Side-chain choices in a minibinder for a YjgF-like protein

The target was a YjgF-like protein from leotiomyceta.

Target sequence: MASRTAVVTPNAPPPAPFMSQAIISNGLVFCSGSLGLDPTTGKFVEGDVSDRATQALKNLDVILEAAGTGLAKAVKINIFLSDMDHLAKVNEAYVKFFTSDPKPARTCVAAAALPLGAELEIECVAALN

Starting binder sequence: GKKMLTEEELIKLVEKYAEEFEKKEDKSPEEFVKIFLKFREKYEDRMDSDIFNLFLELYIEYWVEFNVNK

Structure prediction before any mutation:
Amino acid sequence: MASRTAVVTPNAPPPAPFMSQAIISNGLVFCSGSLGLDPTTGKFVEGDVSDRATQALKNLDVILEAAGTGLAKAVKINIFLSDMDHLAKVNEAYVKFFTSDPKPARTCVAAAALPLGAELEIECVAALN
Amino acid sequence: GKKMLTEEELIKLVEKYAEEFEKKEDKSPEEFVKIFLKFREKYEDRMDSDIFNLFLELYIEYWVEFNVNK
């Protein structure tokens, strides 16, 4: 039977109270979506959408590190945008985090709305080992 | 029947739960989440989308106060 272990770290933005920052199960880490919040202030980082994408990925990496892994072990990335016009700037940030092969699988779509009025939400699944 | 929370009512209620957390001996992030899970369970059907977004904003602000900037 697969067990499920919640990941909790004060070094990334909190999950909403009805969800976990991530769940470890079957050798994988399933992260909740990240919005580009500064973990020390709880507010969106300043700058343009590339800065929020950078922070969202940093927050995921912090959560993954708390689980014992990191973004280098990502197997799937899902990106949700408030507008596909954000894609080029999101990609500018994204490529800096995924420099080693194999690259994770990826989906990117537009959504009608995102929590807190966010421009983007990025979730990932990573290998624990 | 249930009345929807106003912004003012929401702010006061979240503050009350934050104060209850501040009084706890267990200041872990896990205890913070437990207290606000009780909030969500009690009030979720009294929050429209705008009130729920305000709840999340306030929740995150208190999280930073108690778990990051302590």
């Amino acid at each position: 039977m697969a067990s499920r272990t919640a990941v909790v770290t004060p070094n990334a933005p909190p999950p909403a109270p009805f969800m976990s920052q991530a769940i470890i199960s079957n050798g994988l880490v399933f992260c909740s979506g990240s919005l580009g919040l500064d973990p020390t202030t709880g507010k969106f980082v300043e700058g343009d959408v590339s800065d929020r994408a950078t922070q969202a990925l940093k927050n995921l990496d912090v959560i993954l590190e708390a689980a014992g892994t990191g973004l280098a072990k990502a197997v799937k990335i899902n990106i949700f945008l408030s507008d596909m016009d954000h894609l080029a700037k999101v990609n500018e940030a994204y490529v800096k985090f995924f420099t080693s092969d194999p690259k994770p699988a990826r989906t990117c779509v537009a959504a009608a709305a995102l929590p807190l009025g966010a421009e983007l939400e990025i979730e990932c699944v990573a290998a624990l080992n | 029947g249930k009345k929807m929370l106003t912004e003012e009512e929401l702010i006061k209620l979240v503050e009350k739960y934050a104060e209850e957390f501040e009084k706890k001996e267990d200041k872990s992030p896990e205890e913070f989440v437990k207290i606000f899970l009780k909030f969500r369970e009690k009030y979720e059907d009294r929050m429209d989308s705008d009130i729920f977004n305000l709840f999340l904003e306030l929740y995150i602000e208190y999280w930073v106060e108690f778990n990051v900037n302590k």

Every structure described here was modelled, and every binding outcome is a prediction from those models, not a measurement.

The first variant carried V33Q, in helix 2 of the binder. The starting design could not be placed reliably on the target, so Val33 had no assignable contacts. In the V33Q variant, the binder's predicted hold on the target was stronger. Gln33 hydrogen-bonded to the backbone of target Ala16 and Met19 and rested against Pro17. An amide can both donate and accept hydrogen bonds, which a valine side chain cannot, so it probably anchored the helix to this loop. The variant became the current lead.

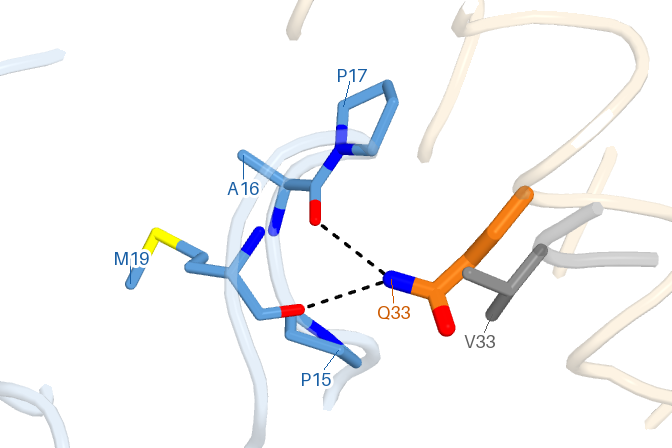
V33Q beside target Pro15, Ala16, Pro17 and Met19, with the old side chain gray, the new one orange and target residues blue. In every panel, a dashed line is a polar contact in that particular model; the text counts only contacts that most of the models share.

N53A, in helix 3, replaced an asparagine that lay against target Leu116 and hydrogen-bonded to its backbone. The mutation was predicted to impair binding severely. The binder no longer had a dependable pose, suggesting that this amide was another anchor, for which a methyl group could not substitute. Asn53 stayed.

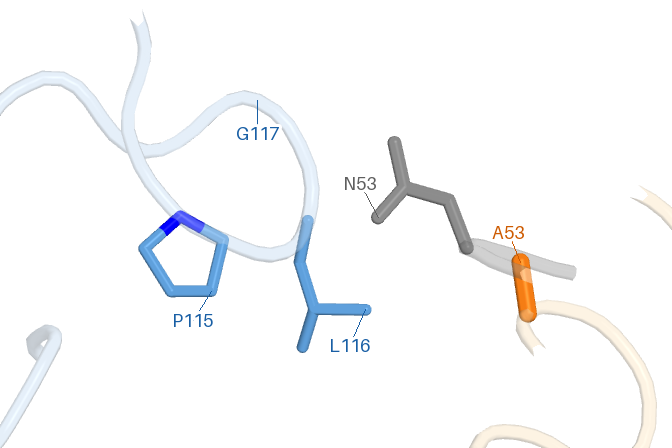
N53A beside target Pro115, Leu116 and Gly117.

L37I changed a helix 2 leucine that touched target Pro17 and Phe18. For L37I, the model expected binding to fall. No reliable pose emerged, so the new contacts are unknown. Isoleucine is equally large but branches nearer the backbone, and may have fitted the two target rings less well. The binder kept Leu37.

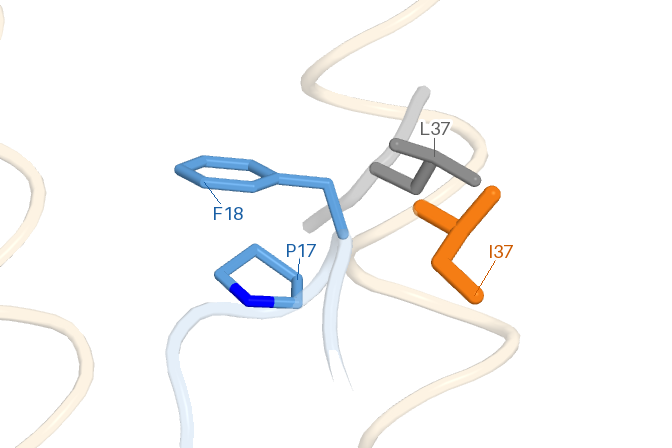
L37I beside target Pro17 and Phe18.

K38Q removed the charge of a helix 2 lysine that had no lasting contact with the target. Carrying K38Q, the binder was predicted to bind about as well as the current lead. Gln38 found no partner either, which probably explains the indifference, and the mutation was not kept.

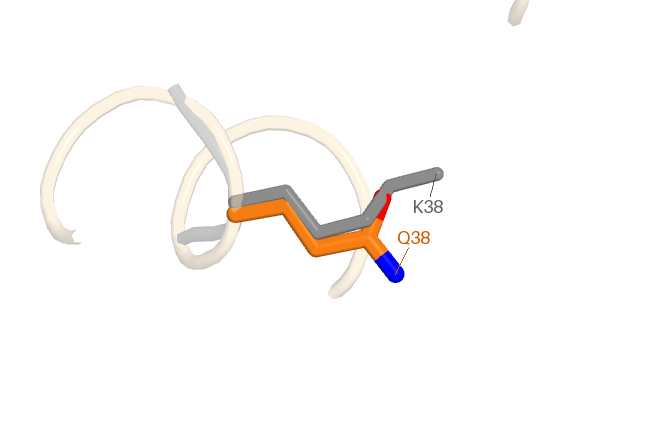
K38Q, with no target residue close enough to be drawn.

Y59K and V68H were made together in helix 3. Binder Tyr59 lay across target Pro14, Ala16 and Pro17 and hydrogen-bonded to the Pro15 backbone, while Val68 only grazed target Pro10, Pro39 and Thr40. Set against the current lead, the variant's modelled binding was judged far worse. It could not be positioned with confidence. Trading an aromatic ring for a flexible, charged chain beside prolines is a plausible cause, but the effects of the two mutations were not separated. Both were dropped.

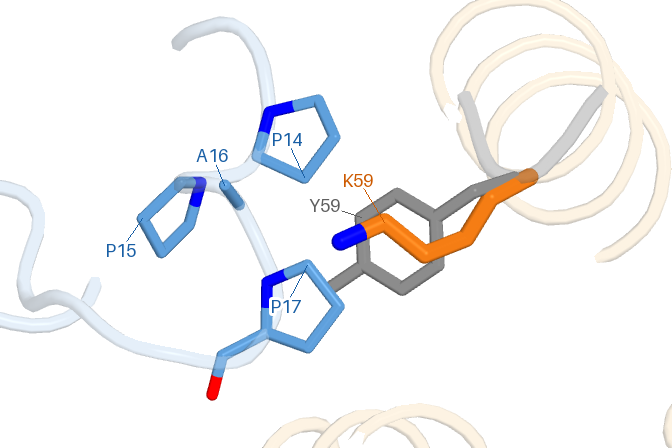
Y59K laid onto the earlier design's pose, beside target Pro14, Pro15, Ala16 and Pro17.

R40Y replaced a helix 2 arginine that leaned on target Phe18. In this variant, the computed hold on the target was far stronger. Tyr40 met the same phenylalanine, while binder Gln33 gained a hydrogen bond to the backbone of target Pro17 and binder Val68 settled against target Thr40. An aromatic ring probably suited the nonpolar Phe18 better than a charged side chain did. This variant, with V33Q and R40Y, became the current lead.

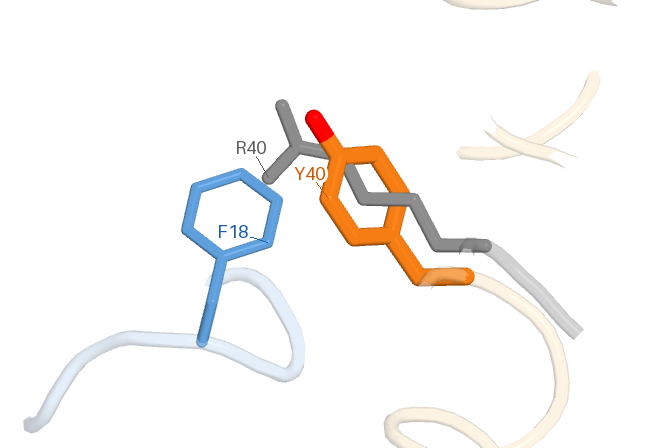
R40Y beside target Phe18.

N53F returned to the binder asparagine that touched target Leu116 and bonded to its backbone. By prediction, N53F impaired binding. Phe53 contacted target Pro115 and Leu116, but the hydrogen bond was gone, and binder Leu56 lost its contact with Leu116. Added nonpolar surface apparently could not repay those losses, so Asn53 remained.

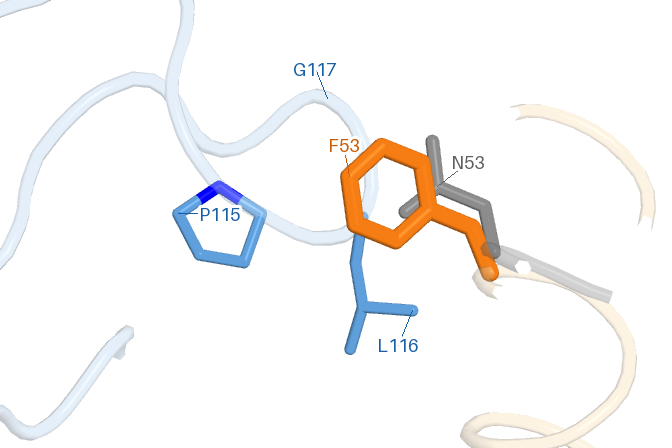
N53F beside target Pro115, Leu116 and Gly117.

The next variant combined P29L and K70Q. Pro29, in helix 2, touched target Val8, whereas Lys70, at the binder's end, had no stable partner. For this pair, the model expected binding to rise. Leu29 reached target Pro14 and Pro15 as well as Val8. Binder Gln33 and Tyr59 gained packing against target Pro15, and binder Ile60 against target Leu37, although Gln33 lost its hydrogen bond to Pro17. The leucine's longer nonpolar reach is the likelier explanation, but neither mutation was tested alone. Both were carried into the current lead.

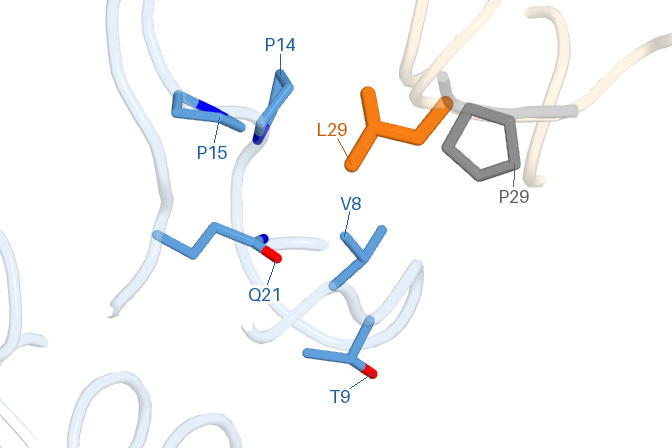
P29L beside target Val8, Thr9, Pro14, Pro15 and Gln21.

L56Y enlarged a helix 3 leucine that sat against target Leu116. Carrying L56Y, the binder was essentially unchanged in predicted binding. Tyr56 kept that contact and added target Ala16. The site seemed to have room for a ring without rewarding it, and Leu56 was retained.

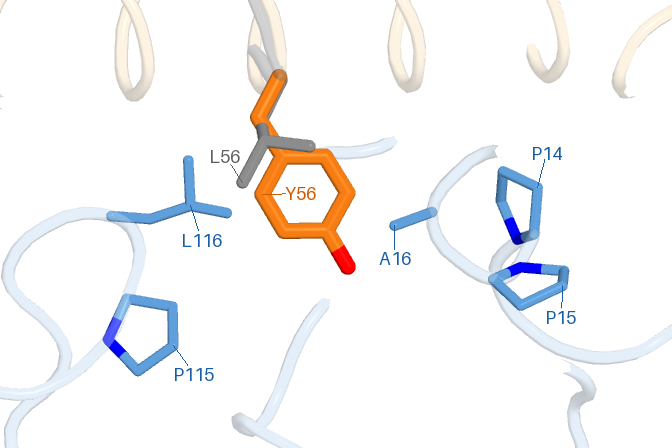
L56Y beside target Pro14, Pro15, Ala16, Pro115 and Leu116.

F55W altered the neighbouring binder residue, a phenylalanine that touched target Pro17. Compared with the current lead, the variant's computed binding was judged worse. Trp55 reached target Phe18 as well as Pro17, and binder Leu56 and Glu61 gained contacts with target Ala16 and Lys43, respectively. However, binder Leu29 and Glu30 lost target Val8, and Gln33 lost target Pro15. The larger ring may have shifted the start of helix 2 away from the target. Phe55 stayed.

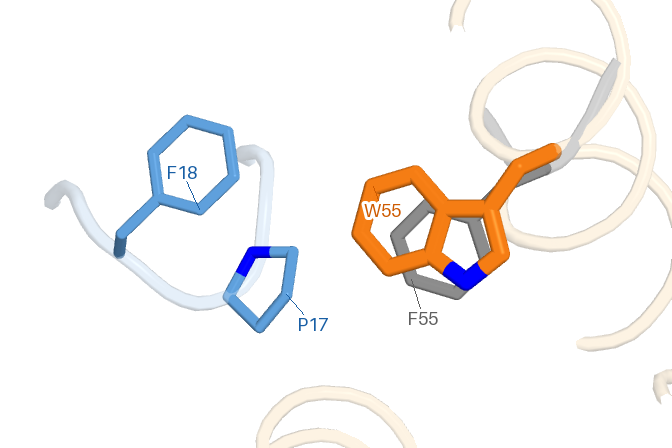
F55W beside target Pro17 and Phe18.

V68S put a small polar residue in place of the helix 3 valine that rested on target Thr40. In the V68S variant, the predicted hold was about the same. Ser68 made no persistent contact, which suggests that the valine's contact had contributed little. The current lead was left as it was.

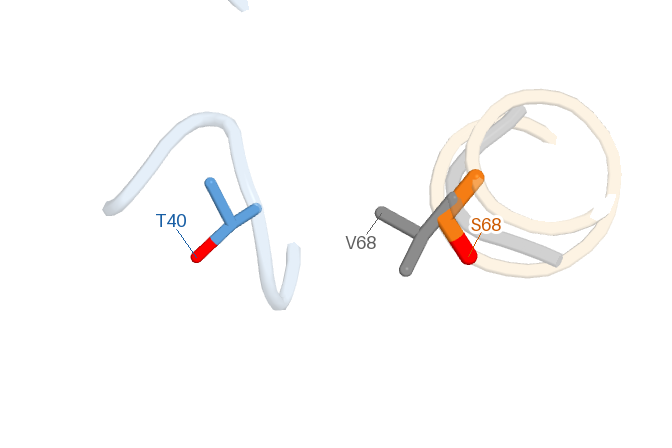
V68S beside target Thr40.

I60M changed a helix 3 isoleucine nestled against target Pro14, Leu37 and Gly42. The model indicated that I60M probably impaired binding. Met60 kept the first two contacts, but both it and binder Val64 lost target Gly42. The branched, stiffer isoleucine may have filled this space between target loops better than a flexible methionine, and it was kept.

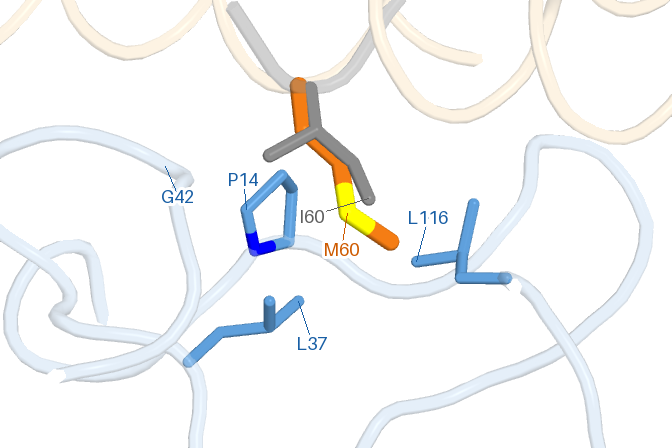
I60M beside target Pro14, Leu37, Gly42 and Leu116.

N53E and N67D together turned two helix 3 amides into acids. Asn53 touched target Leu116 and bonded to its backbone, while Asn67 bonded to the backbone of target Pro10. For this pair, binding was expected to fall. Glu53 preserved both interactions with Leu116, but Asp67 had no lasting contact. Binder Trp63 gained target Pro10, Pro13 and Pro39, whereas Leu29 lost target Pro14, and binder Gln33 and Tyr59 lost their packing against target Pro15. A proline backbone offers only a hydrogen-bond acceptor, to which a charged aspartate cannot donate. That may explain the result, though a cost from Glu53 cannot be excluded. Neither mutation was kept.

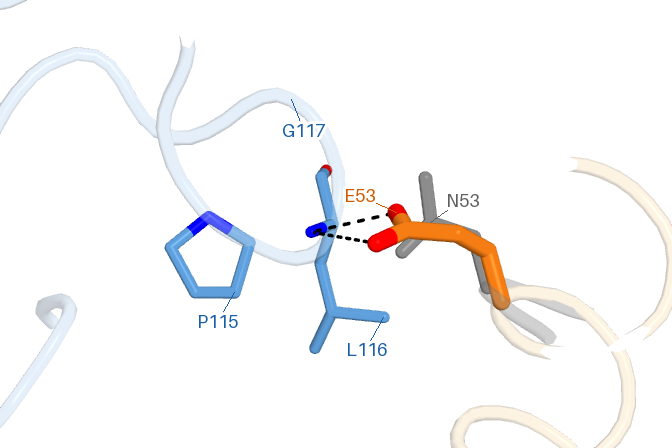
N53E beside target Pro115, Leu116 and Gly117.

Q33W replaced the binder glutamine that touched target Pro15 and Pro17 and bonded to the backbone of Ala16 and Met19. Carrying Q33W, the binder was impaired in predicted binding relative to the current lead. Trp33 lay against target Val8 and Pro15 and made neither hydrogen bond. Binder Leu29, Glu30 and Tyr59 also lost packing against target Pro14, Val8 and Pro15, respectively. Like the original valine, tryptophan probably lacked the right polar groups for this stretch of backbone. Gln33 remained.

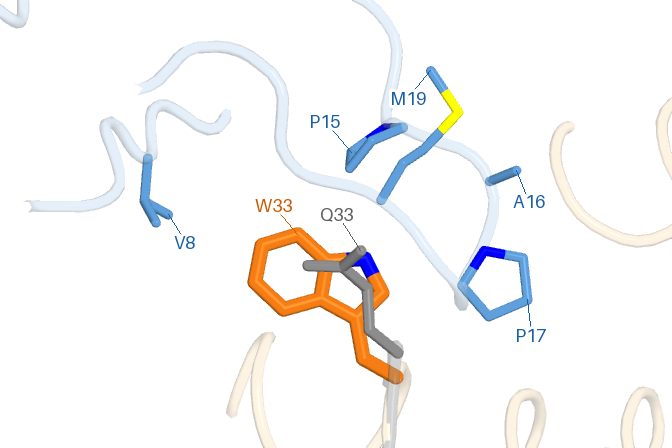
Q33W beside target Val8, Pro15, Ala16, Pro17 and Met19.

N67F exchanged the binder asparagine bonded to the backbone of target Pro10 for an aromatic residue. Weighed against the current lead, its modelled binding was judged worse. Phe67 merely brushed Pro10, and binder Leu29, Glu30 and Gln33 lost contact with target Pro14, Val8 and Pro15, respectively. As with aspartate, the missing hydrogen-bond donor is a likely reason. Asn67 was retained.

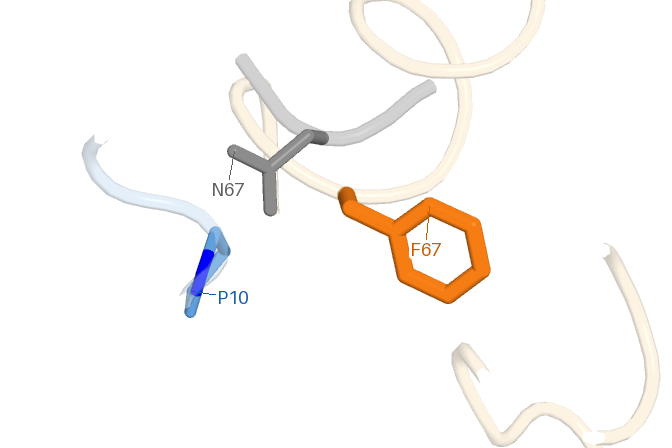
N67F beside target Pro10.

E15K reversed the charge of a helix 1 glutamate that had no regular contact with the target. In the E15K variant, the predicted hold was essentially unchanged. Lys15 found no partner either, probably because helix 1 lay outside the interface. Binder Val64 lost its contact with target Gly42 at no evident cost. The mutation was not carried forward.

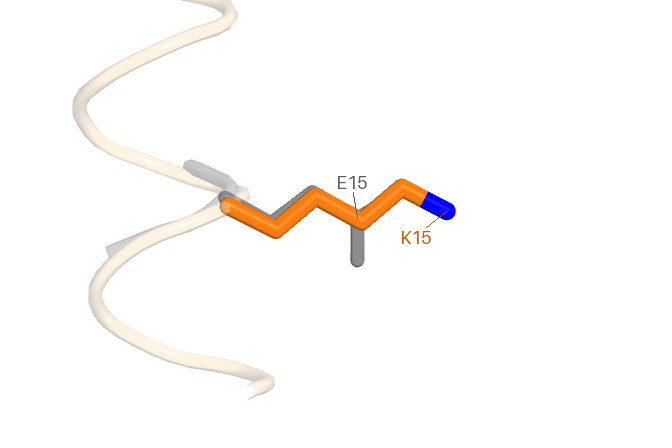
E15K, with no target residue close enough to be drawn.

The best design overall carried P29L, V33Q, R40Y and K70Q. Its predicted binding was far better than that of the start, and its interface was modelled with confidence.

Final binder sequence: GKKMLTEEELIKLVEKYAEEFEKKEDKSLEEFQKIFLKFYEKYEDRMDSDIFNLFLELYIEYWVEFNVNQ

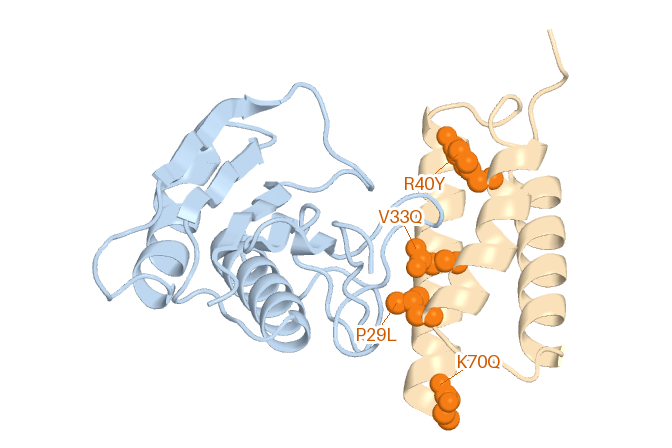
The whole final complex, with the target pale blue, the binder pale orange and the side chains that differ from the start as orange spheres.

The predictions favor a binder that covers the target's proline-rich loop, from Pro14 to Phe18, with nonpolar side chains from helices 2 and 3. Target Phe18 was best served by a tyrosine at binder position 40, alongside binder Leu37 and Phe52. The binder's Leu29, Phe36, Phe55, Tyr59 and Trp63 covered the prolines, although Phe36, Phe52 and Trp63 were never varied, and positions 29 and 59 changed only in paired mutations. At the neighbouring target loop, a branched Ile60 was preferred against target Leu37 and Gly42, while binder Val64 lay along target Thr40 to Gly42 and binder Glu61 formed a salt bridge with target Lys43.

The predictions also favor amides that hydrogen-bond to the target's backbone: Gln33 to target Ala16 and Met19, Asn53 to target Leu116, and Asn67 to target Pro10. They argue against trading these for large rings, shortening Asn53, enlarging Phe55, or assuming that similar-sized swaps at binder positions 37 and 60 are harmless. Charges at positions 59 and 67 are also suspect, though the evidence came from paired mutations. Binder position 56 accepted leucine or tyrosine, and the single changes at 15, 38 and 68 made little predicted difference.